# Binder side chains against a YlxR domain: a residue-by-residue walk through a nanobody interface

The target is the YlxR domain-containing protein from Micrococcales, and the binder is a nanobody.

Target: MDGTDRTGPRARASHAEASTRHTSSKMEPVRTCVGCRVSDSRSALLRVVVGGPGALVPDLRRCLPGRGAWLHPTGDCFDLAVRRRAFGRALRVSVPLDTAAVAEWIATHEQTTNQPSPGNRP
Starting binder: QVQLVESGGGLVQPGGSLRLSCAASGIILDEYSVGWYRQAPGKQRELVARSYSGPLTIYADSVKGRFTISRDNDKSTVYLQMNSLKPEDTAVYYCNIGRRGPRSSSEDESWGQGTQVTVSS

Predicted structure:
């Protein structure tokens, strides 16, 4: 079992090799939300791609082919992305994209996971 | 300095309708997301409907098909049309406006004082 030094040829100082960071989660890729333009871990973001027929689709398993864009799965970030025309820019398409599938997914997702109000106060 | 003035609540029989209004003075409503929340006694406040400045509109499952959120940007007013009301819709309804991404959800946000809706069986 010997592919070990492909991921870190710089002889990681062994103290940093401790098991706490190197378990299966050592690769925490970061992506930038196209809505709010703030970076977050990939696991916190929804990947969206152009699907046929020229529609924006959610890629929940991150397996669909093509260029992807990343979005916090919230109505606020979706709204920002639409207002900023960020999907077309990030996906390098110049024609309008149909965002209905992503909007529907976000609406369902927020209903099932977002129980608190958007703010702390009434 | 946003001020929200809610109206339209009241007592109604099951199956009836009400229209709530929220006048949002002091802002250009076009750039805001707007929403209605409700809180029944002993329960947490919950989302009823939210209309974002783009095409996204969200409804709680319990009100889909019965309630419709809308806005009149020229009058800076948000509406909630409530049809086919049920006793479980009894709550204080709050208007909320805001704009921000998820990390700043409370930064540019305002709440109304609430209006009581009572659906008596």
């Amino acid at each position: 079992m010997d592919g070990t030094d492909r991921t870190g040829p710089r002889a990681r100082a062994s103290h940093a090799e401790a098991s706490t960071r190197h378990t299966s989660s050592k690769m925490e890729p970061v992506r930038t939300c196209v809505g709010c333009r703030v970076s977050d871990s990939r696991s916190a973001l929804l990947r969206v791609v152009v699907g046929g027929p020229g529609a924006l689709v959610p890629d929940l398993r991150r397996c669909l082919p093509g260029r992807g864009a990343w979005l916090h799965p919230t109505g606020d970030c979706f709204d920002l992305a639409v207002r900023r025309r960020a999907f077309g820019r990030a996906l390098r398409v110049s024609v309008p994209l149909d965002t209905a599938a992503v909007a529907e997914w976000i609406a369902t997702h927020e209903q099932t996971t977002n129980q608190p109000s958007p703010g702390n106060r009434p | 300095q946003v001020q929200l003035v809610e109206s339209g609540g009241g007592l109604v029989q099951p199956g009836g309708s009400l229209r709530l209004s929220c006048a949002a003075s002091g802002i250009i409503l076009d750039e805001y997301s707007v929403g209605w929340y409700r809180q029944a006694p002993g329960k947490q406040r919950e989302l009823v409907a939210r209309s974002y400045s783009g095409p996204l509109t969200i409804y709680a499952d319990s009100v889909k098909g019965r309630f419709t959120i809308s806005r009149d940007n020229d009058k800076s007013t948000v509406y909630l049309q409530m049809n086919s009301l049920k006793p479980e819709d009894t709550a204080v309804y709050y208007c909320n406006i805001g704009r921000r991404g998820p990390r700043s959800s409370s930064e540019d946000e305002s709440w109304g004082q609430g209006t009581q809706v009572t659906v008596s069986s």

Every structure here is modelled, and every effect is read from a structure prediction model's score for the interface, so nothing below has been measured.

## CDR3 around P102 and S105

Trial 1 makes two edits to the binder's CDR3, P102A and S105R. With both applied, binding to the target is presumably reduced, so the starting design stays the working design. Neither P102 nor S105 has a steady target contact to lose, and the model no longer places the edited binder with confidence. The contacts don't explain this result.

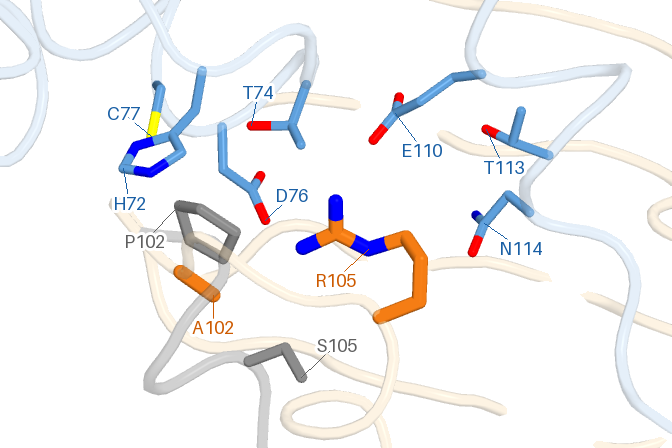
Close-up of P102A and S105R, with the old side chains in gray, the new ones in orange and target residues including D76, C77 and E110 in blue. Each close-up shows one of several predicted models, with close polar atoms joined by dashes; the description keeps to bonds found in a majority of the models.

## CDR2 over F78, D79 and V82

Trial 2 edits CDR2 at two places, G54A and T57K. If the binder takes on this pair, its engagement with the target will likely be greatly enhanced, and both edits are carried forward. G54 offers only a hydrogen bond from its backbone to the target's D79. A54 keeps that bond and also packs against F78, D79 and V82, plausibly because its small apolar methyl suits the spot. K57 touches A107 as faintly as T57 did. That makes A54 the likelier contributor, but the trial doesn't separate the two.

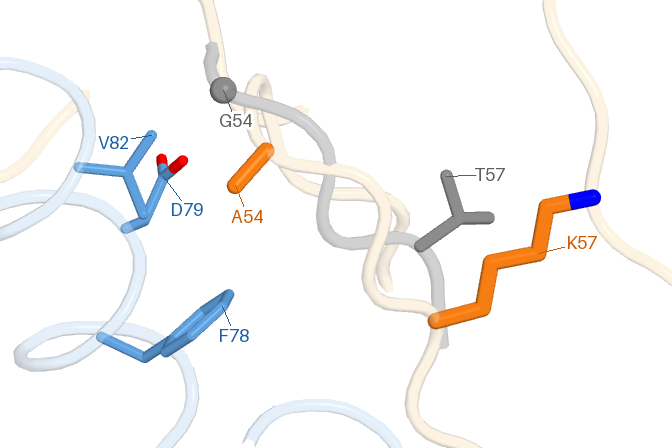
Close-up of G54A and T57K, with the target's F78, D79 and V82.

Trial 3 tests the same CDR2 position with A54T. Given this edit, the model would expect binding that is diminished, so A54 stays. T54 packs on V82 alone, losing F78, D79 and the backbone hydrogen bond to D79. Elsewhere Y52 gains a hydrogen bond to D76 and I58 packs on I106, which evidently doesn't compensate. Threonine is bulkier and more polar than alanine, and that probably suits this spot less well.

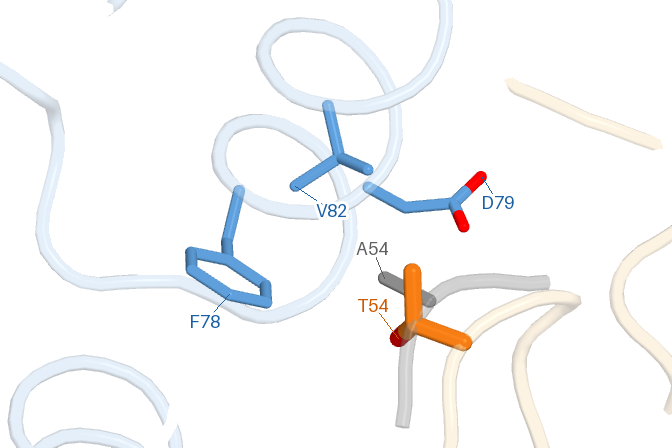
Close-up of A54T, with the target's F78, D79 and V82.

Trial 4 moves to another CDR2 residue with Y52V. With it applied, binding to the target is presumably much reduced, and the working design keeps Y52. That tyrosine lies against G75, D76 and D79. With valine there, the model loses confidence in the whole arrangement. Valine is smaller and has no aromatic ring, so it likely can't cover the same surface.

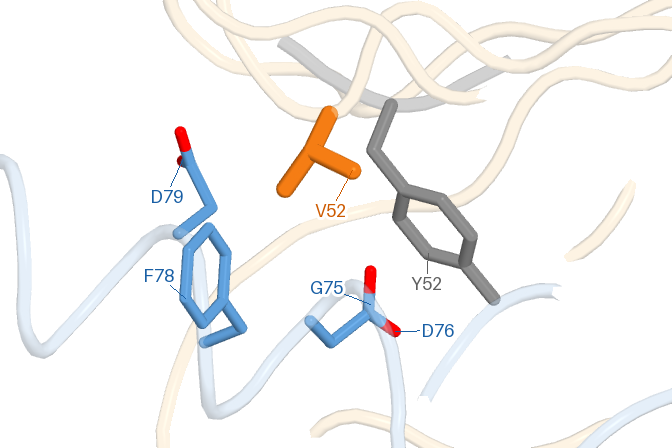
Close-up of Y52V, with the target's G75, D76, F78 and D79.

## CDR3 along D76, C77 and R83

Trial 5 pairs two CDR3 edits, R100I and E109W. If the binder takes on both, its engagement with the target will likely be badly impaired, so neither is kept. R100 packs on D76 and makes a backbone hydrogen bond to R83, while E109 only grazes P118 and G119. No trustworthy placement comes back for the edited pair. It is tempting to blame the lost positive charge near acidic D76, but two edits changed at once, and this trial can't settle it.

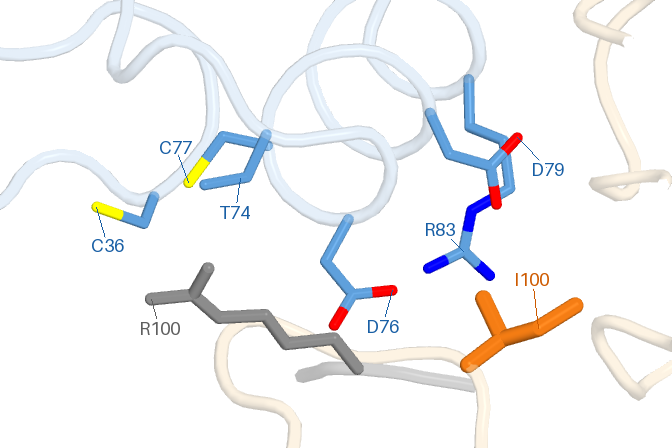
Close-up of R100I, with target residues including D76, C77 and R83.

Trial 6 puts a different apolar residue at the same position, R100F, on its own. Given this edit, the model would expect binding that is improved, and F100 joins the working design. F100 still packs on D76, still makes the backbone hydrogen bond to R83, and adds packing on C77. A large apolar ring probably suits C77 better than a charged chain does. It also shows that a positive charge isn't required here.

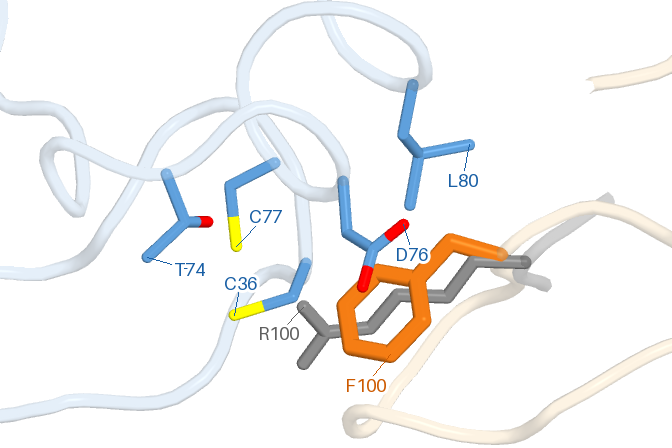
Close-up of R100F, with target residues including D76, C77 and L80.

Trial 7 changes the neighbours in CDR3, R99Y and R103K. With both applied, binding to the target is presumably much reduced, and both arginines stay. R99 packs on the target's R83 despite the like charges, and R103 shares a backbone-to-backbone hydrogen bond with C36. Both contacts vanish. F100 leaves D76 and C77 for R83, and S53 in CDR2 drops its backbone bond to D79. K103 keeps the positive charge, so charge alone doesn't account for the loss, and the edits can't be told apart.

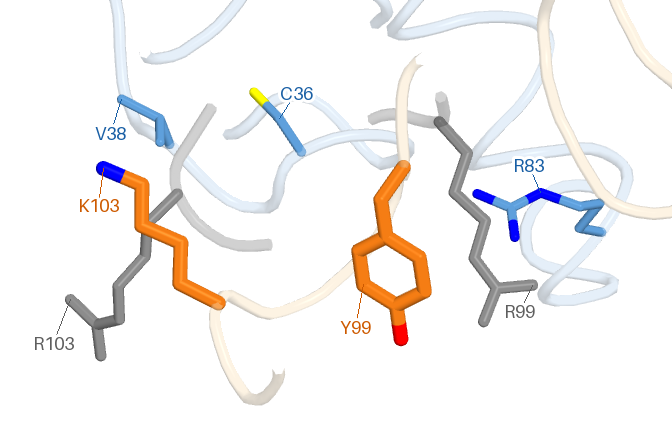
Close-up of R99Y and R103K, with the target's C36, V38 and R83.

Trial 8 combines S104G and E109W, again in CDR3. If the binder takes on this pair, its engagement with the target will likely be impaired, so the working design is unchanged. W109 packs on P118 just as E109 does, and residue 104 makes only faint contacts either way: C36 and V38 before, L80 and R84 after. The visible losses are at neighbours, where F100 leaves C77 and R103 loses its backbone bond to C36. Which edit causes that is unclear.

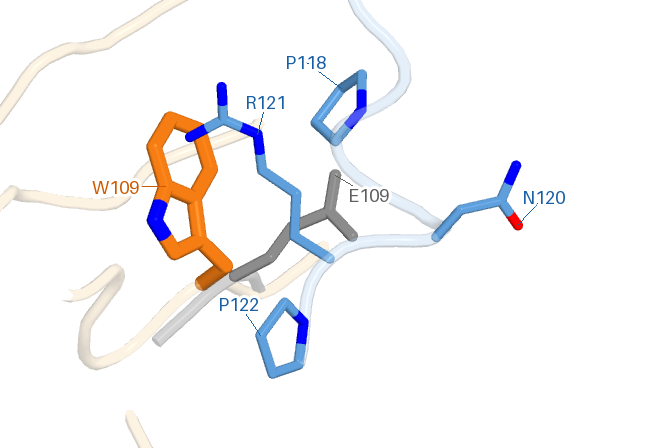
Close-up of E109W, with the target's P118, N120, R121 and P122.

## CDR2 and CDR3 edited together

Trial 9 takes one residue from each loop, I58N in CDR2 and R99E in CDR3. Given these edits, the model would expect binding that is much diminished, and neither is adopted. I58 packs on E110 and R99 on R83, and neither replacement gets a dependable placement. On charge alone, E99 should sit more happily beside R83 than R99 does, so charge doesn't explain the drop. Swapping apolar isoleucine for polar asparagine may contribute.

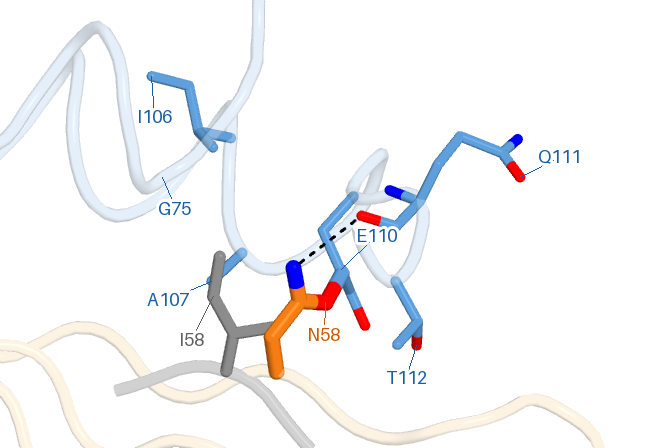
Close-up of I58N, with target residues including I106, A107 and E110.

Trial 10 stays within CDR2, with Y52T and A54G. With both applied, binding to the target is presumably much reduced, so Y52 and A54 remain. The first gives up the tyrosine's packing on G75, D76 and D79, and the second removes the methyl that meets F78, D79 and V82. The model can't settle the result. Threonine, like valine at 52, lacks the broad ring, which is a likely part of the problem.

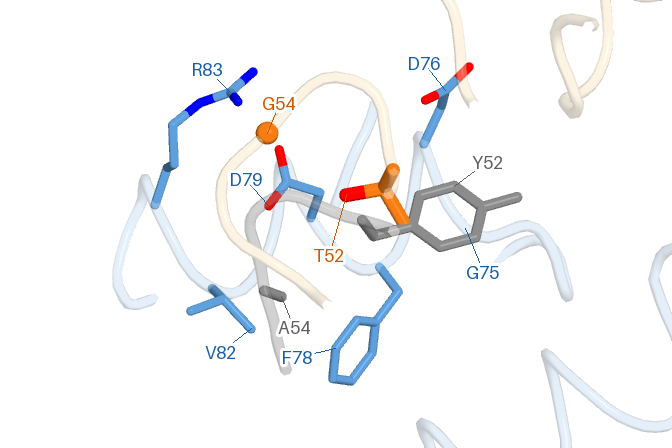
Close-up of Y52T and A54G, with target residues including G75, D76, F78, D79 and V82.

Trial 11 pairs L56D in CDR2 with F100N in CDR3. If the binder takes on both, its engagement with the target will likely be badly impaired, and both are dropped. L56 packs among G75, F78, A103 and A107, a mostly apolar patch, while F100 covers D76 and C77. The edits put a charged and a polar side chain in these places, a probable mismatch, though their shares can't be divided.

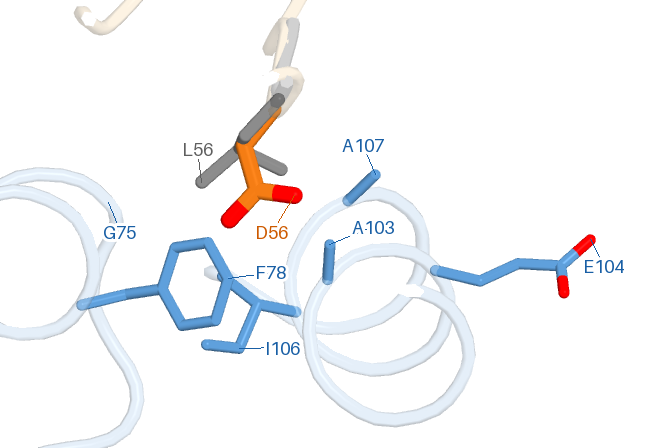
Close-up of L56D laid onto the earlier design's pose, with target residues including G75, F78, A103 and A107.

Trial 12 joins A54R in CDR2 to F100Y in CDR3. Given these edits, the model would expect binding that is much diminished, so the working design stands. A54 is a small residue among F78, D79 and V82, and arginine is far larger and charged, so crowding is a reasonable suspicion. Tyrosine keeps the ring of F100 and adds a hydroxyl. Whether that matters can't be judged here.

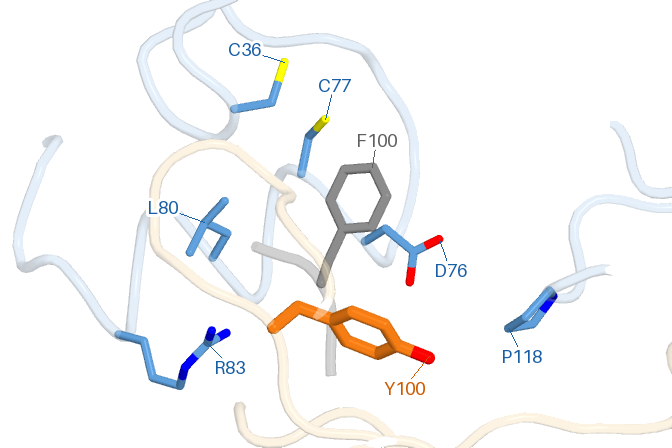
Close-up of F100Y laid onto the earlier design's pose, with target residues including D76, C77, L80 and R83.

## CDR3 from position 100 to P118

Trial 13 makes the CDR3 edits F100D and S106F. With both applied, binding to the target is presumably much reduced, and F100 and S106 stay. S106 has no steady contact to lose, whereas F100 packs on D76 and C77. Aspartate would bring a negative charge close to acidic D76, which is likely unfavourable. Even so, the part played by F106 is unknown.

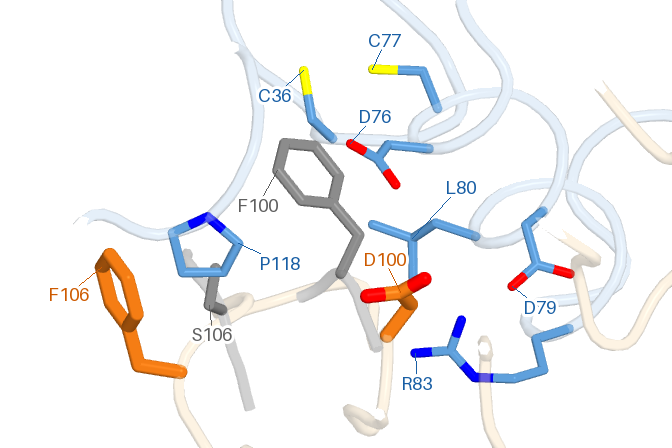
Close-up of F100D and S106F laid onto the earlier design's pose, with target residues including D76, C77, D79 and R83.

Trial 14 is a single edit near the end of CDR3, E109R. If the binder takes it on, its engagement with the target will likely be badly impaired, so E109 is retained. E109 packs on P118, while R109 only brushes N120, and the whole pose shifts. F100 picks up D79 and R83 side-chain packing but loses C77 and its backbone bond to R83, and R99 comes away from R83. The reversed charge and longer chain probably fit poorly at this edge.

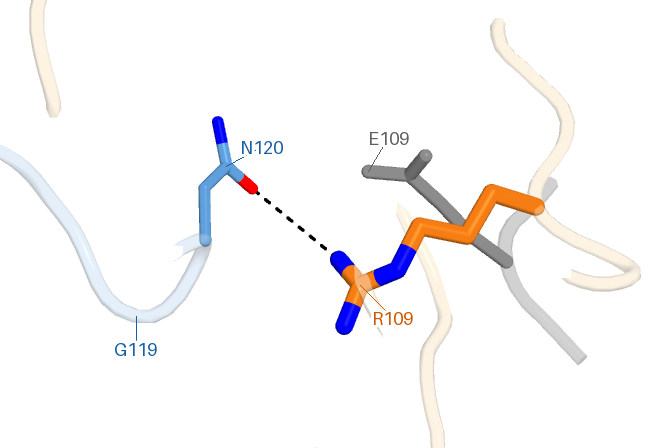
Close-up of E109R, the old binder laid onto the new pose, with the target's G119 and N120.

Trial 15 changes CDR3 with F100L and S106Y. Given these edits, the model would expect binding that is improved, and both enter the working design. L100 keeps the contacts with D76 and C77 and the backbone hydrogen bond to R83, and adds L80. Leucine's compact apolar chain plausibly suits that pairing. Y106 only skims D76, and framework residue Y37 now packs on P118. The gain belongs to the pair, since neither edit is tested alone.

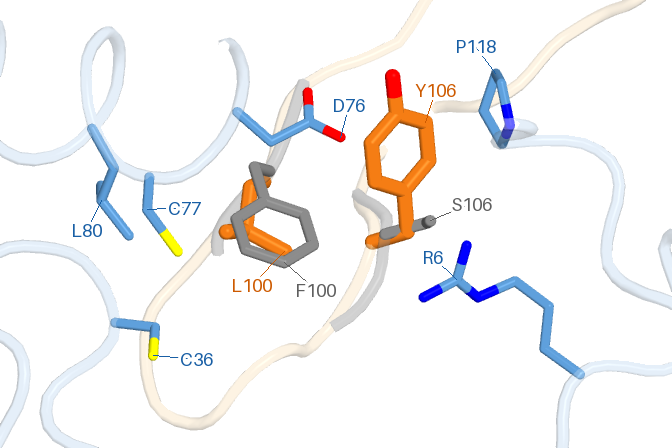
Close-up of F100L and S106Y, the old binder laid onto the new pose, with target residues including D76, C77, L80 and P118.

Trial 16 places histidine in both loops, Y52H and L100H. With both applied, binding to the target is presumably much reduced, and neither is kept. The edits replace the tyrosine against G75, D76 and D79 and the leucine against D76, C77 and L80, and the model finds no reliable arrangement. Histidine is more polar than leucine and smaller than tyrosine, so either swap could hurt.

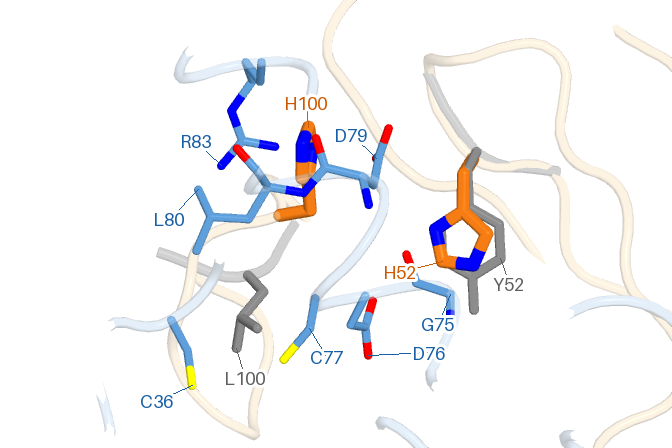
Close-up of Y52H and L100H laid onto the earlier design's pose, with target residues including G75, D76, C77, D79 and L80.

Trial 17 combines A54S and L100R. If the binder takes on this pair, its engagement with the target will likely be impaired, so A54 and L100 stay. S54 keeps the backbone bond to D79 and adds a side-chain one, but stops packing on F78 and V82. R100 holds D76 and the backbone bond to R83, but not C77 or L80. S53 and R103 gain hydrogen bonds too, to D79 and to the backbone of the target's R37. The extra polar contacts apparently don't repay the lost apolar packing.

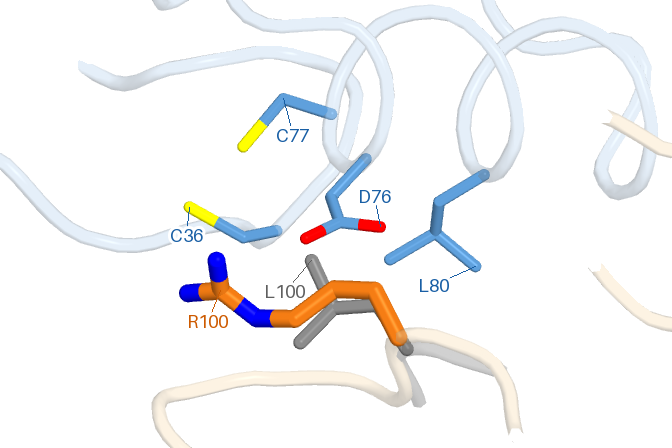
Close-up of L100R, with the target's C36, D76, C77 and L80.

Trial 18 returns to CDR2 with L56T alone. Given this edit, the model would expect binding that is much diminished, and L56 stays. Leucine packs on G75, F78, A103 and A107, and no confident placement survives its replacement. Threonine is smaller and more polar, so it probably fills this apolar patch poorly.

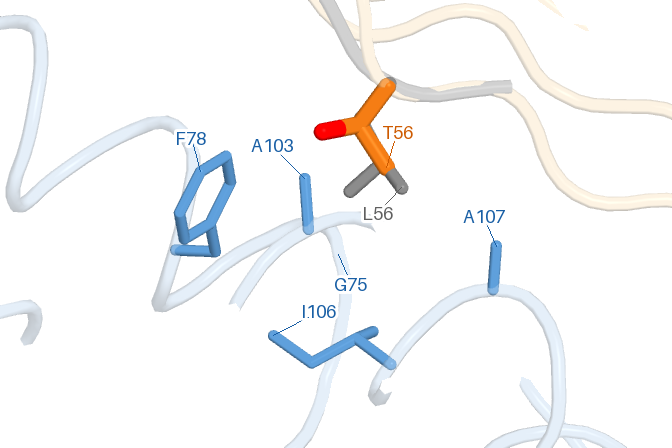
Close-up of L56T laid onto the earlier design's pose, with the target's G75, F78, A103, I106 and A107.

## The overall best

The best design is the one from trial 15, carrying G54A, T57K, R100L and S106Y relative to the start. Its predicted binding is far better than the starting design's.

Final binder: QVQLVESGGGLVQPGGSLRLSCAASGIILDEYSVGWYRQAPGKQRELVARSYSAPLKIYADSVKGRFTISRDNDKSTVYLQMNSLKPEDTAVYYCNIGRLGPRSSYEDESWGQGTQVTVSS

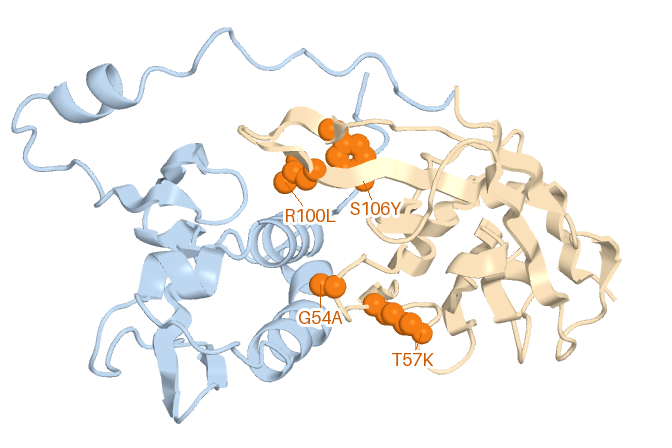
The whole final complex, with the target in pale blue, the binder in pale orange and the side chains that differ from the start as orange spheres.

## What this target wants from a binder

The predictions favor apolar and aromatic cover over the target's helical residues from G75 to R83, reaching across to A103 and A107. Position 52 wants tyrosine: valine alone costs a great deal, and threonine and histidine fare badly in pairs. Position 56 wants leucine, since threonine alone is a large loss and aspartate fails in company. Position 54 favors something small and apolar. Alanine beats threonine directly, while glycine, serine and arginine lose only in combinations.

Position 100 favors leucine or phenylalanine. Phenylalanine alone improves on arginine, but leucine's advantage arrives together with S106Y. Being apolar isn't enough, as isoleucine does poorly alongside E109W, and the polar or charged choices there also fail in pairs.

Keep I58, R99 and R103, with the caution that their replacements were only tried in pairs. Keep E109 and avoid arginine there. Tryptophan holds P118, yet both pairs containing it do worse. Y37 and W111 also pack on P118, but neither was varied. The value of K57 and Y106 themselves remains open. Finally, don't trade apolar packing for extra hydrogen bonds without checking: here, the predictions favor the packing.